Side chain swaps in a nanobody against a putative bacterial HTH-type transcriptional regulator

The starting design was a 123-residue nanobody (VHH), modelled against a mostly helical patch on a putative HTH-type transcriptional regulator from bacteria. The structures and binding outcomes here are all predictions, with no experimental measurements behind them.

Target sequence: MKIMRRELAGESPIKLWREYRSLTQQELAKKAAISKPYLSQIETGKRQGKVETLSAIARALDVPLDVLVD

Starting nanobody: QVQLVETGGGLVQAGGSLRLSCVASGGTFRIQVMGWFRQAPGKERDFVAGIYWSLPMTYYQDSVKGRFTISRDNAKNTVYLQMNSLKPEDTAVYYCKARIRRLDGPPRSELVWGRGTLVTVSS

Predicted complex (target, then binder):
């Protein structure tokens, strides 16, 4: 498991956990009830996700919100 | 600003044990993940172990698995590395690293390195 090394290297926690769960951006966006472009902007840091959005992503990834907040 | 300070390094004979500590301090912040890296002479800095702050989840480099244990004390903002059955090849400067999020500044995460602590394992 290399997720912690990549997180300590500065990669997006949402992207890392999405890949760990073997989900595409499309699949995660659907589970979190957001658009794929919005998820992409959150993963790249172009947009800050709202608390409600980040909570939905955390539930979809089955992780605590704290591990995703950047 | 947030600082990481390692302690516990020293000289030990092969087969011995050491416990490293790394304390994070400086302002108001939350730790997301912490880990240990090491740099042996002439080599690049290499990952040793990591721990999430909000999950009971750890990860170890294969060469230390079963010998090293990473742990945390959330109340003290401290991560530990218990190193048992030490070998001469474990000789290195050990660095703490953290991903933190400041609560008294811009809402973005930061990567912070410690200064390192030397571990020498003699045969």

Numbering is sequential along each chain, rather than by an antibody scheme. The binder's V33, F37, K97 and L111 gathered around target L8. In CDR2, Y52 lay against target I3 and M4 and hydrogen bonded to E7 and W17. Binder R30 and R99 formed salt bridges with target D66 and D70, respectively. Each design below was made from the best one so far, which I call the parent sequence, and every swap is in the binder.

Predicted binding after V33P and R108P was about unchanged. In CDR1, V33 had touched target M4, E7 and L8, and proline kept only E7 and L8. In CDR3, P108 settled against target D70, which the arginine had only grazed. Binder Y52 lost its hydrogen bond to target W17, and binder K97 its packing with target L8. These losses were apparently affordable, but the parent sequence stayed.

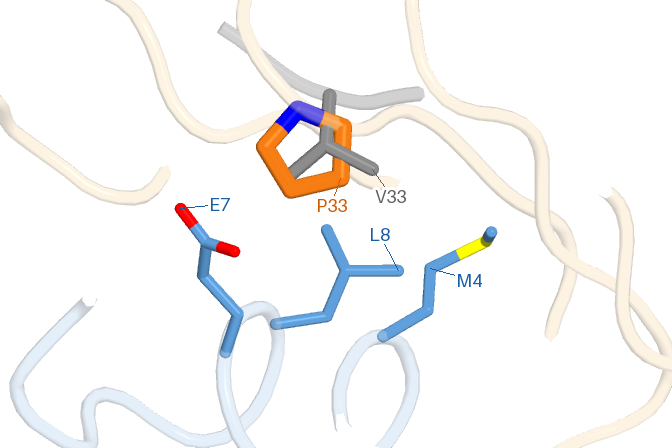
V33P beside target M4, E7 and L8, with the old side chain in gray, the new one in orange and target residues in blue. Each close-up shows one of several predicted models, with close polar atoms joined by dashes; a bond that most other predictions lack is treated as absent in the text.

L55I and R99K gave what was predicted to be a better binder than the parent sequence. In CDR2, isoleucine covered the same hydrophobic patch as leucine, target W17, P64 and V67. In CDR3, R99 had hydrogen bonded to the backbone of target E7 and E11 and leaned on G10 and P13. Lysine gave those up, but kept the salt bridge to target D70 and added one to E7. Binder M57 also reached target Y20. A positive charge shared between two acids may explain the gain, though neither swap was tested alone. Both were carried forward.

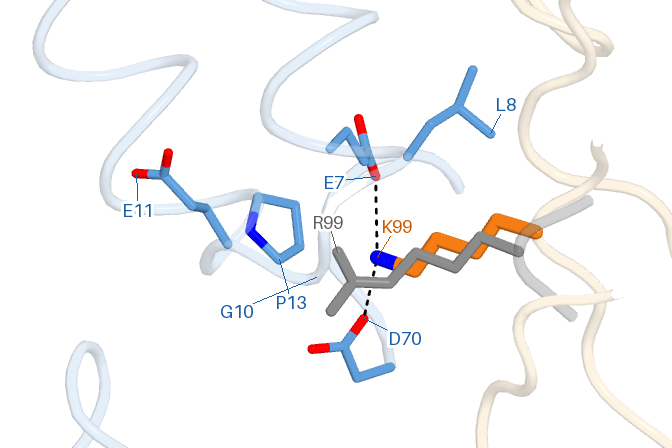
R99K with target E7, L8, G10, E11, P13 and D70.

Once R30Y and M34I were in the sequence, predicted affinity was higher. In CDR1, tyrosine gave up the salt bridge from R30 to target D66 and found no stable partner, while position 34 only brushed target L8 before and after. Binder R101 gained a hydrogen bond to the backbone of target D70. The contacts do not really explain the improvement, but they suggest that the D66 salt bridge was dispensable. This design became the parent sequence.

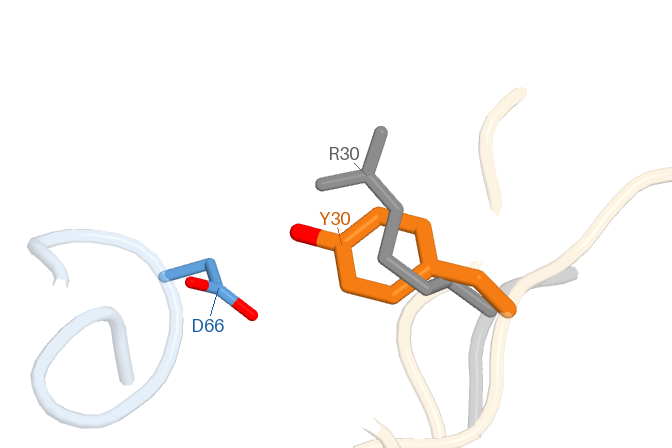
R30Y and target D66.

Binding after Y52G and R101K was predicted to be greatly reduced. Y52 had joined packing against target I3, M4 and W17 with hydrogen bonds to E7 and W17, and R101 had held target V69 and the D70 backbone. The variant could not be placed reliably on the target, so its contacts are unknown. Removing a whole aromatic side chain seems the likelier cause, although R101K may have contributed. Neither swap was kept.

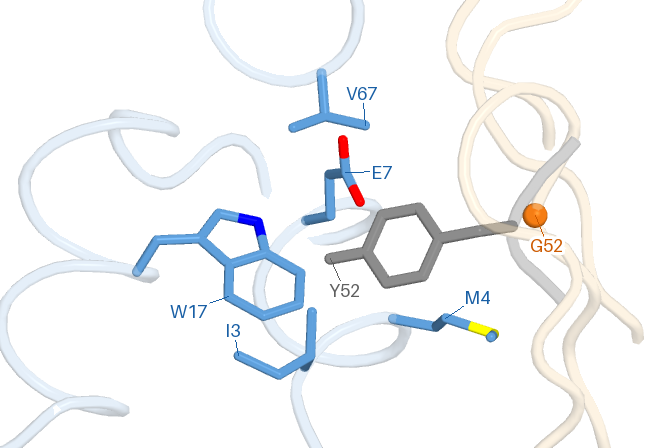
Y52G among target I3, M4, E7, W17 and V67.

V33F and T58L made a far poorer predicted binder than the parent sequence. Phenylalanine touched the same target residues as valine (M4, E7 and L8), but binder Y52 lost its contact with target I3 and its hydrogen bonds to E7 and W17. In CDR2, position 58 went from skimming target M4 to having no lasting contact. My reading is that the larger ring crowded a surface it shared with Y52. The design was dropped.

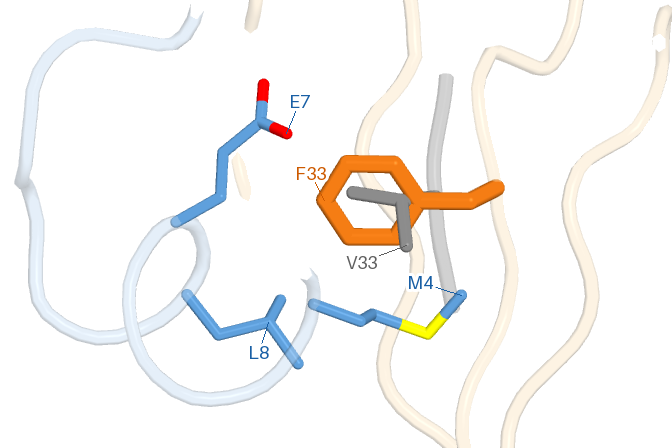
V33F against target M4, E7 and L8.

With V33L and S109G in the sequence, computed affinity was lower. Leucine also retained the valine's partners, yet Y52 again lost target I3 and the hydrogen bond to W17. A hydrogen bond that the parent sequence made from S54 to target D66 disappeared too, and glycine at 109 largely let go of target D70. Extra bulk at 33 may again have disturbed Y52, but the weaker CDR3 contact could matter as well. The parent sequence stood.

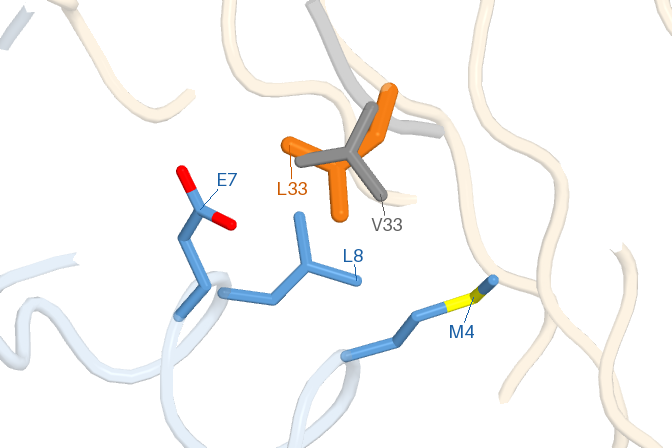
V33L against target M4, E7 and L8.

Modelled binding after I51E and L111F was essentially the same. Position 51 in CDR2 hardly met target M4 with either side chain. In CDR3, phenylalanine kept the leucine's contact with target L8 and extended to G10. Binder F47 picked up target M4, while Y52 lost its hydrogen bond to target W17. There seemed to be room for a ring at 111, but the pair brought no net benefit and was not kept.

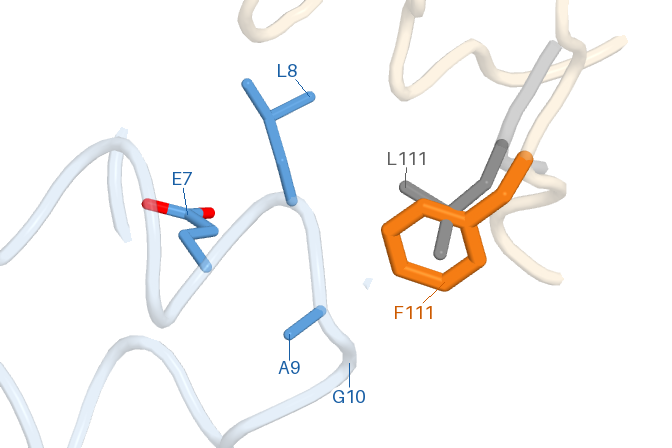
L111F near target E7, L8, A9 and G10.

G35D and L111F produced a design expected to bind far more poorly than the parent sequence. G35 in CDR1 had sat at the fringe of target L8, with L111 resting on that same leucine, and the variant had no dependable pose. Since L111F had been tolerated alongside I51E, suspicion falls on G35D. An aspartate there would plausibly bury a charge beside a hydrophobic side chain, shedding water with nothing to compensate. Both swaps were discarded.

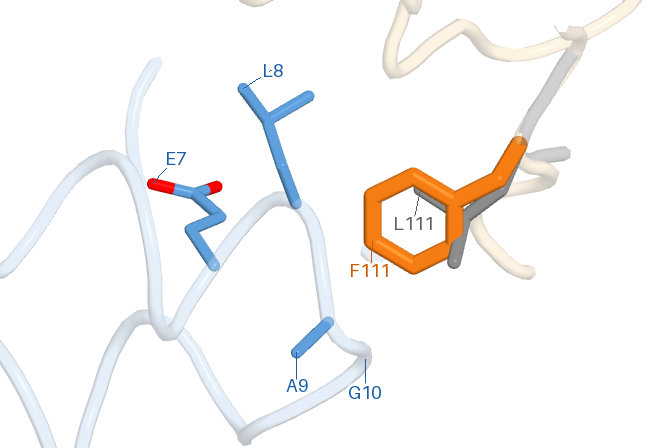
L111F near target E7, L8, A9 and G10, with the variant laid onto the parent sequence's pose.

Once S54K and S109K were in, predicted affinity was much lower. K109 kept the serine's contact with target D70 and added a salt bridge to it. In CDR2, however, K54 lost the serine's hydrogen bond to target D66 without a replacement, and binder Y52 lost its bond to target W17. Lysine near an acid looks attractive on paper, but a long side chain may be unable to use a partner that suited a short one. The parent sequence was retained.

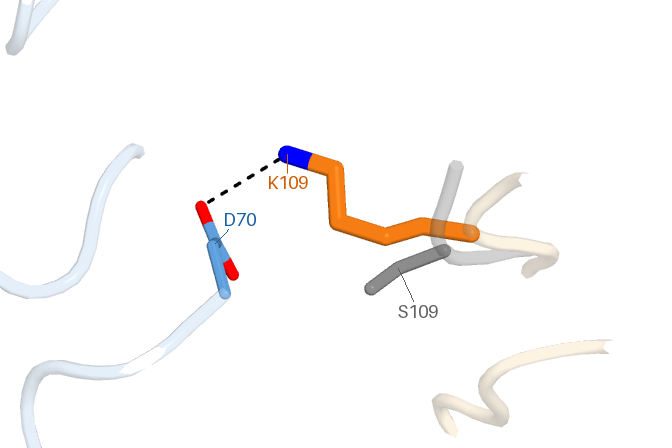
S109K and target D70, with the old binder laid onto the new pose.

Binding after G50M and S54H was predicted to fall sharply. In CDR2, G50 had scarcely reached target M4, whereas methionine pressed against M4 and L8. Histidine at 54 lost the hydrogen bond to target D66. Binder Y59 gained packing and a hydrogen bond with target Y20, and Y52 gained packing with target E7. However, binder V33 lost target M4, and Y52 lost target I3 and the W17 hydrogen bond. The new contacts seem to have displaced more useful ones, and the design was set aside.

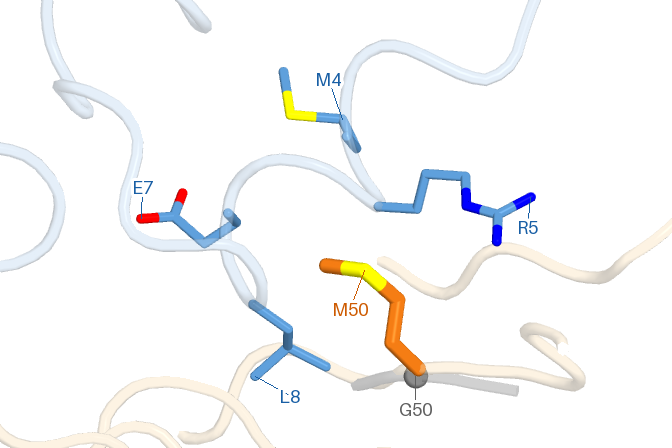
G50M with target M4, R5, E7 and L8.

Y52L and K97T left the nanobody a much poorer predicted binder than the parent sequence. Leucine has neither the ring nor the hydroxyl that tyrosine offered to target I3, M4, E7 and W17. K97 in CDR3 had lain along target L8 and hydrogen bonded to its backbone, probably too long a reach for threonine. No trustworthy pose emerged, and either loss could be responsible. Neither swap went forward.

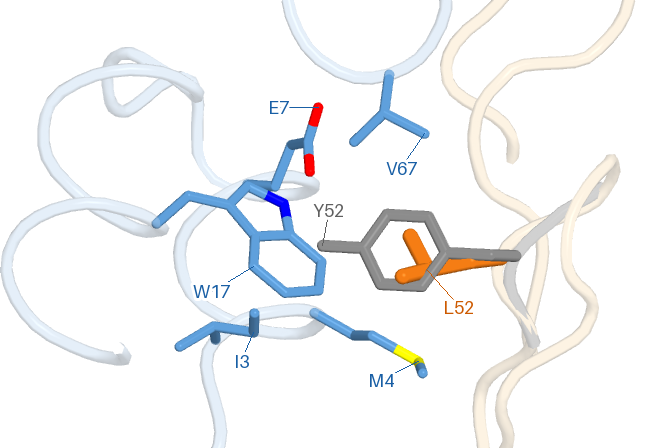
Y52L among target I3, M4, E7, W17 and V67, with the variant laid onto the parent sequence's pose.

With Q32R and Y59A in place, expected affinity was lower. Q32 in CDR1 had hydrogen bonded to the backbone of target D66 and V69, while arginine merely rested on V69. Y59 in CDR2 had covered target M1, K2 and M4, and alanine lost K2. Binder F47 gained target M1, but binder S54, I55 and M57 lost their links to target D66, W17 and I3, respectively. That suggests a general loosening of CDR2, which I cannot assign to either swap. The parent sequence stayed.

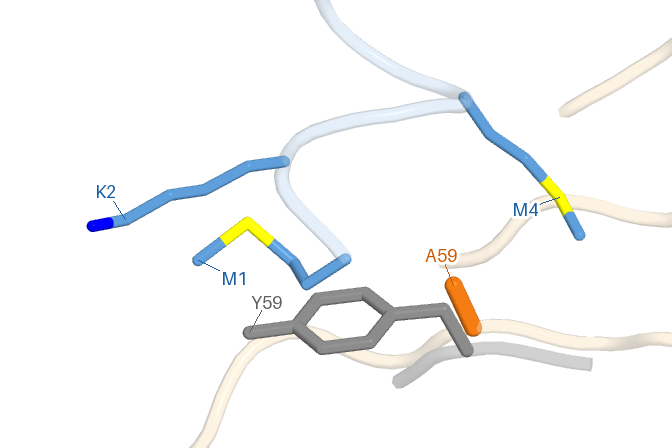
Y59A beside target M1, K2 and M4.

Predicted binding after I51T and A98M was improved. Position 51 remained marginal to target M4, as did position 98 in CDR3 to target L8. Elsewhere, binder Y30 came to rest against target D66, and binder M57 lost target M4. The direct contacts do not account for the gain, though a subtle change in how the loops were supported is possible. This design became the parent sequence.

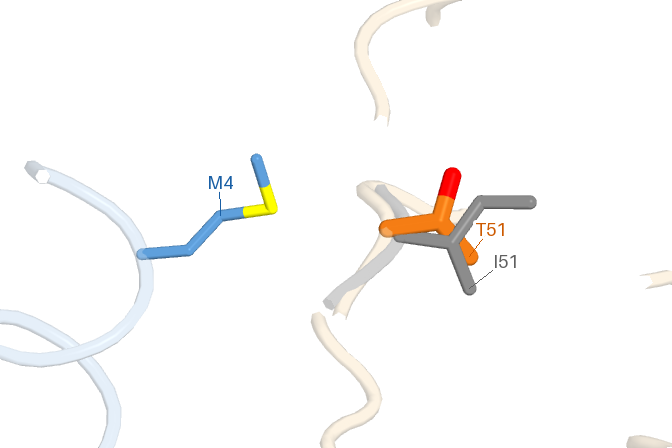
I51T and target M4.

G50D and Y59F gave a binder predicted to be on par with the parent sequence. Where glycine had made little contact, aspartate lay against target M4 and hydrogen bonded to the backbone of R5. Phenylalanine at 59 traded the tyrosine's contact with target M4 for M1, and binder Y52 gained target V67. Finding a hydrogen bond partner may have made the aspartate tolerable. With no clear gain, the swaps were not kept.

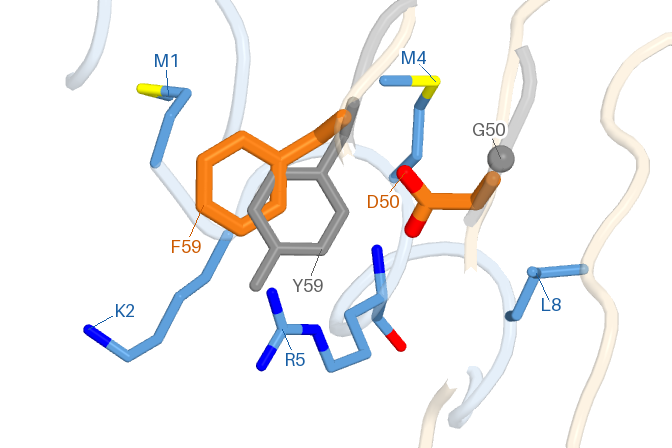
Y59F and G50D with target M1, K2, M4, R5 and L8.

Once G35R and Y52F were in the sequence, computed affinity was far lower. Arginine brought bulk and charge to a position that had only bordered target L8, and phenylalanine removed the hydroxyl from a residue that had hydrogen bonded to target E7 and W17. Either could have hurt, but the complex was too uncertain to read new contacts from. The design was dropped.

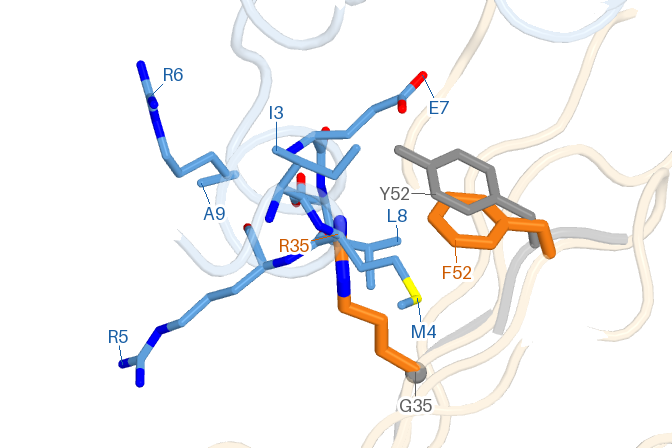
Y52F and G35R near target I3, M4, E7 and L8, with the variant laid onto the parent sequence's pose.

Modelled binding after G35Y and Y52F was greatly reduced. F52 still met target M4 and W17, but lacked the I3 contact and the tyrosine's hydrogen bonds. Y35 lay against target M4 and L8, while binder V33 lost target L8 and binder K97 lost its bond to that residue's backbone. Framework F47 shifted from target R5 to M1, M4 and L8. This looks like a large side chain rearranging the fit around L8, although the missing hydroxyl may share the blame. The parent sequence stood.

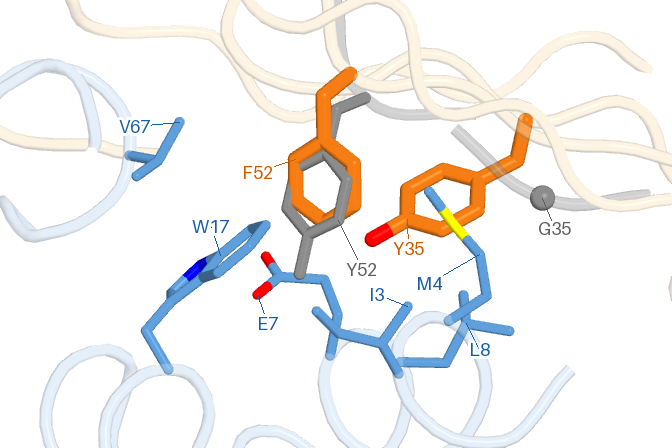
Y52F and G35Y with target I3, M4, E7, L8, W17 and V67.

The best design overall carried R30Y, M34I, I51T, L55I, A98M and R99K, and was predicted to bind far better than the start.

Final nanobody: QVQLVETGGGLVQAGGSLRLSCVASGGTFYIQVIGWFRQAPGKERDFVAGTYWSIPMTYYQDSVKGRFTISRDNAKNTVYLQMNSLKPEDTAVYYCKMKIRRLDGPPRSELVWGRGTLVTVSS

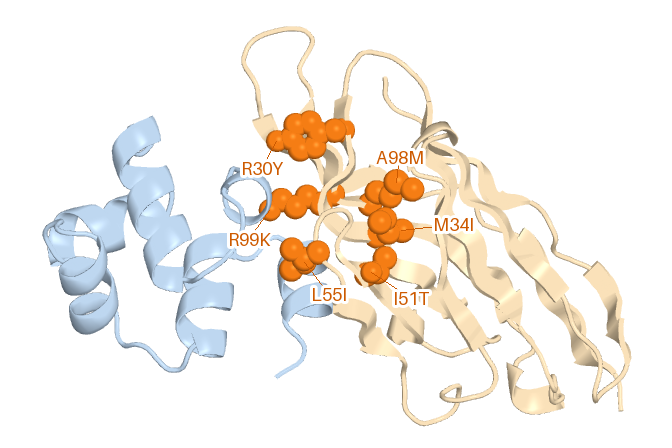
The whole final complex, with the target in pale blue, the binder in pale orange and side chains that differ from the start as orange spheres.

For this target, the predictions favored a close hydrophobic fit around its M4, L8 and W17. On the binder, that meant a compact residue such as valine at 33, with F37, K97 and L111 completing the surround of target L8, and I55 and M57 against target W17. They favored tyrosine at 52, which both packed and hydrogen bonded, and glycine at 35. Every design that changed either fared far worse, though always with a second swap present.

Around that center, the favored arrangement had binder K99 bridging target E7 and D70, and binder Q32 and R101 bonding to the target backbone at D66, V69 and D70. The predictions argued against pairs of swaps that put extra bulk at binder 33 or 35, methionine at 50, or a large side chain in place of S54. Extra contacts or an extra salt bridge did not ensure a predicted gain. The pairs that helped left the central fit largely intact, and included swaps at positions that hardly met the target at all.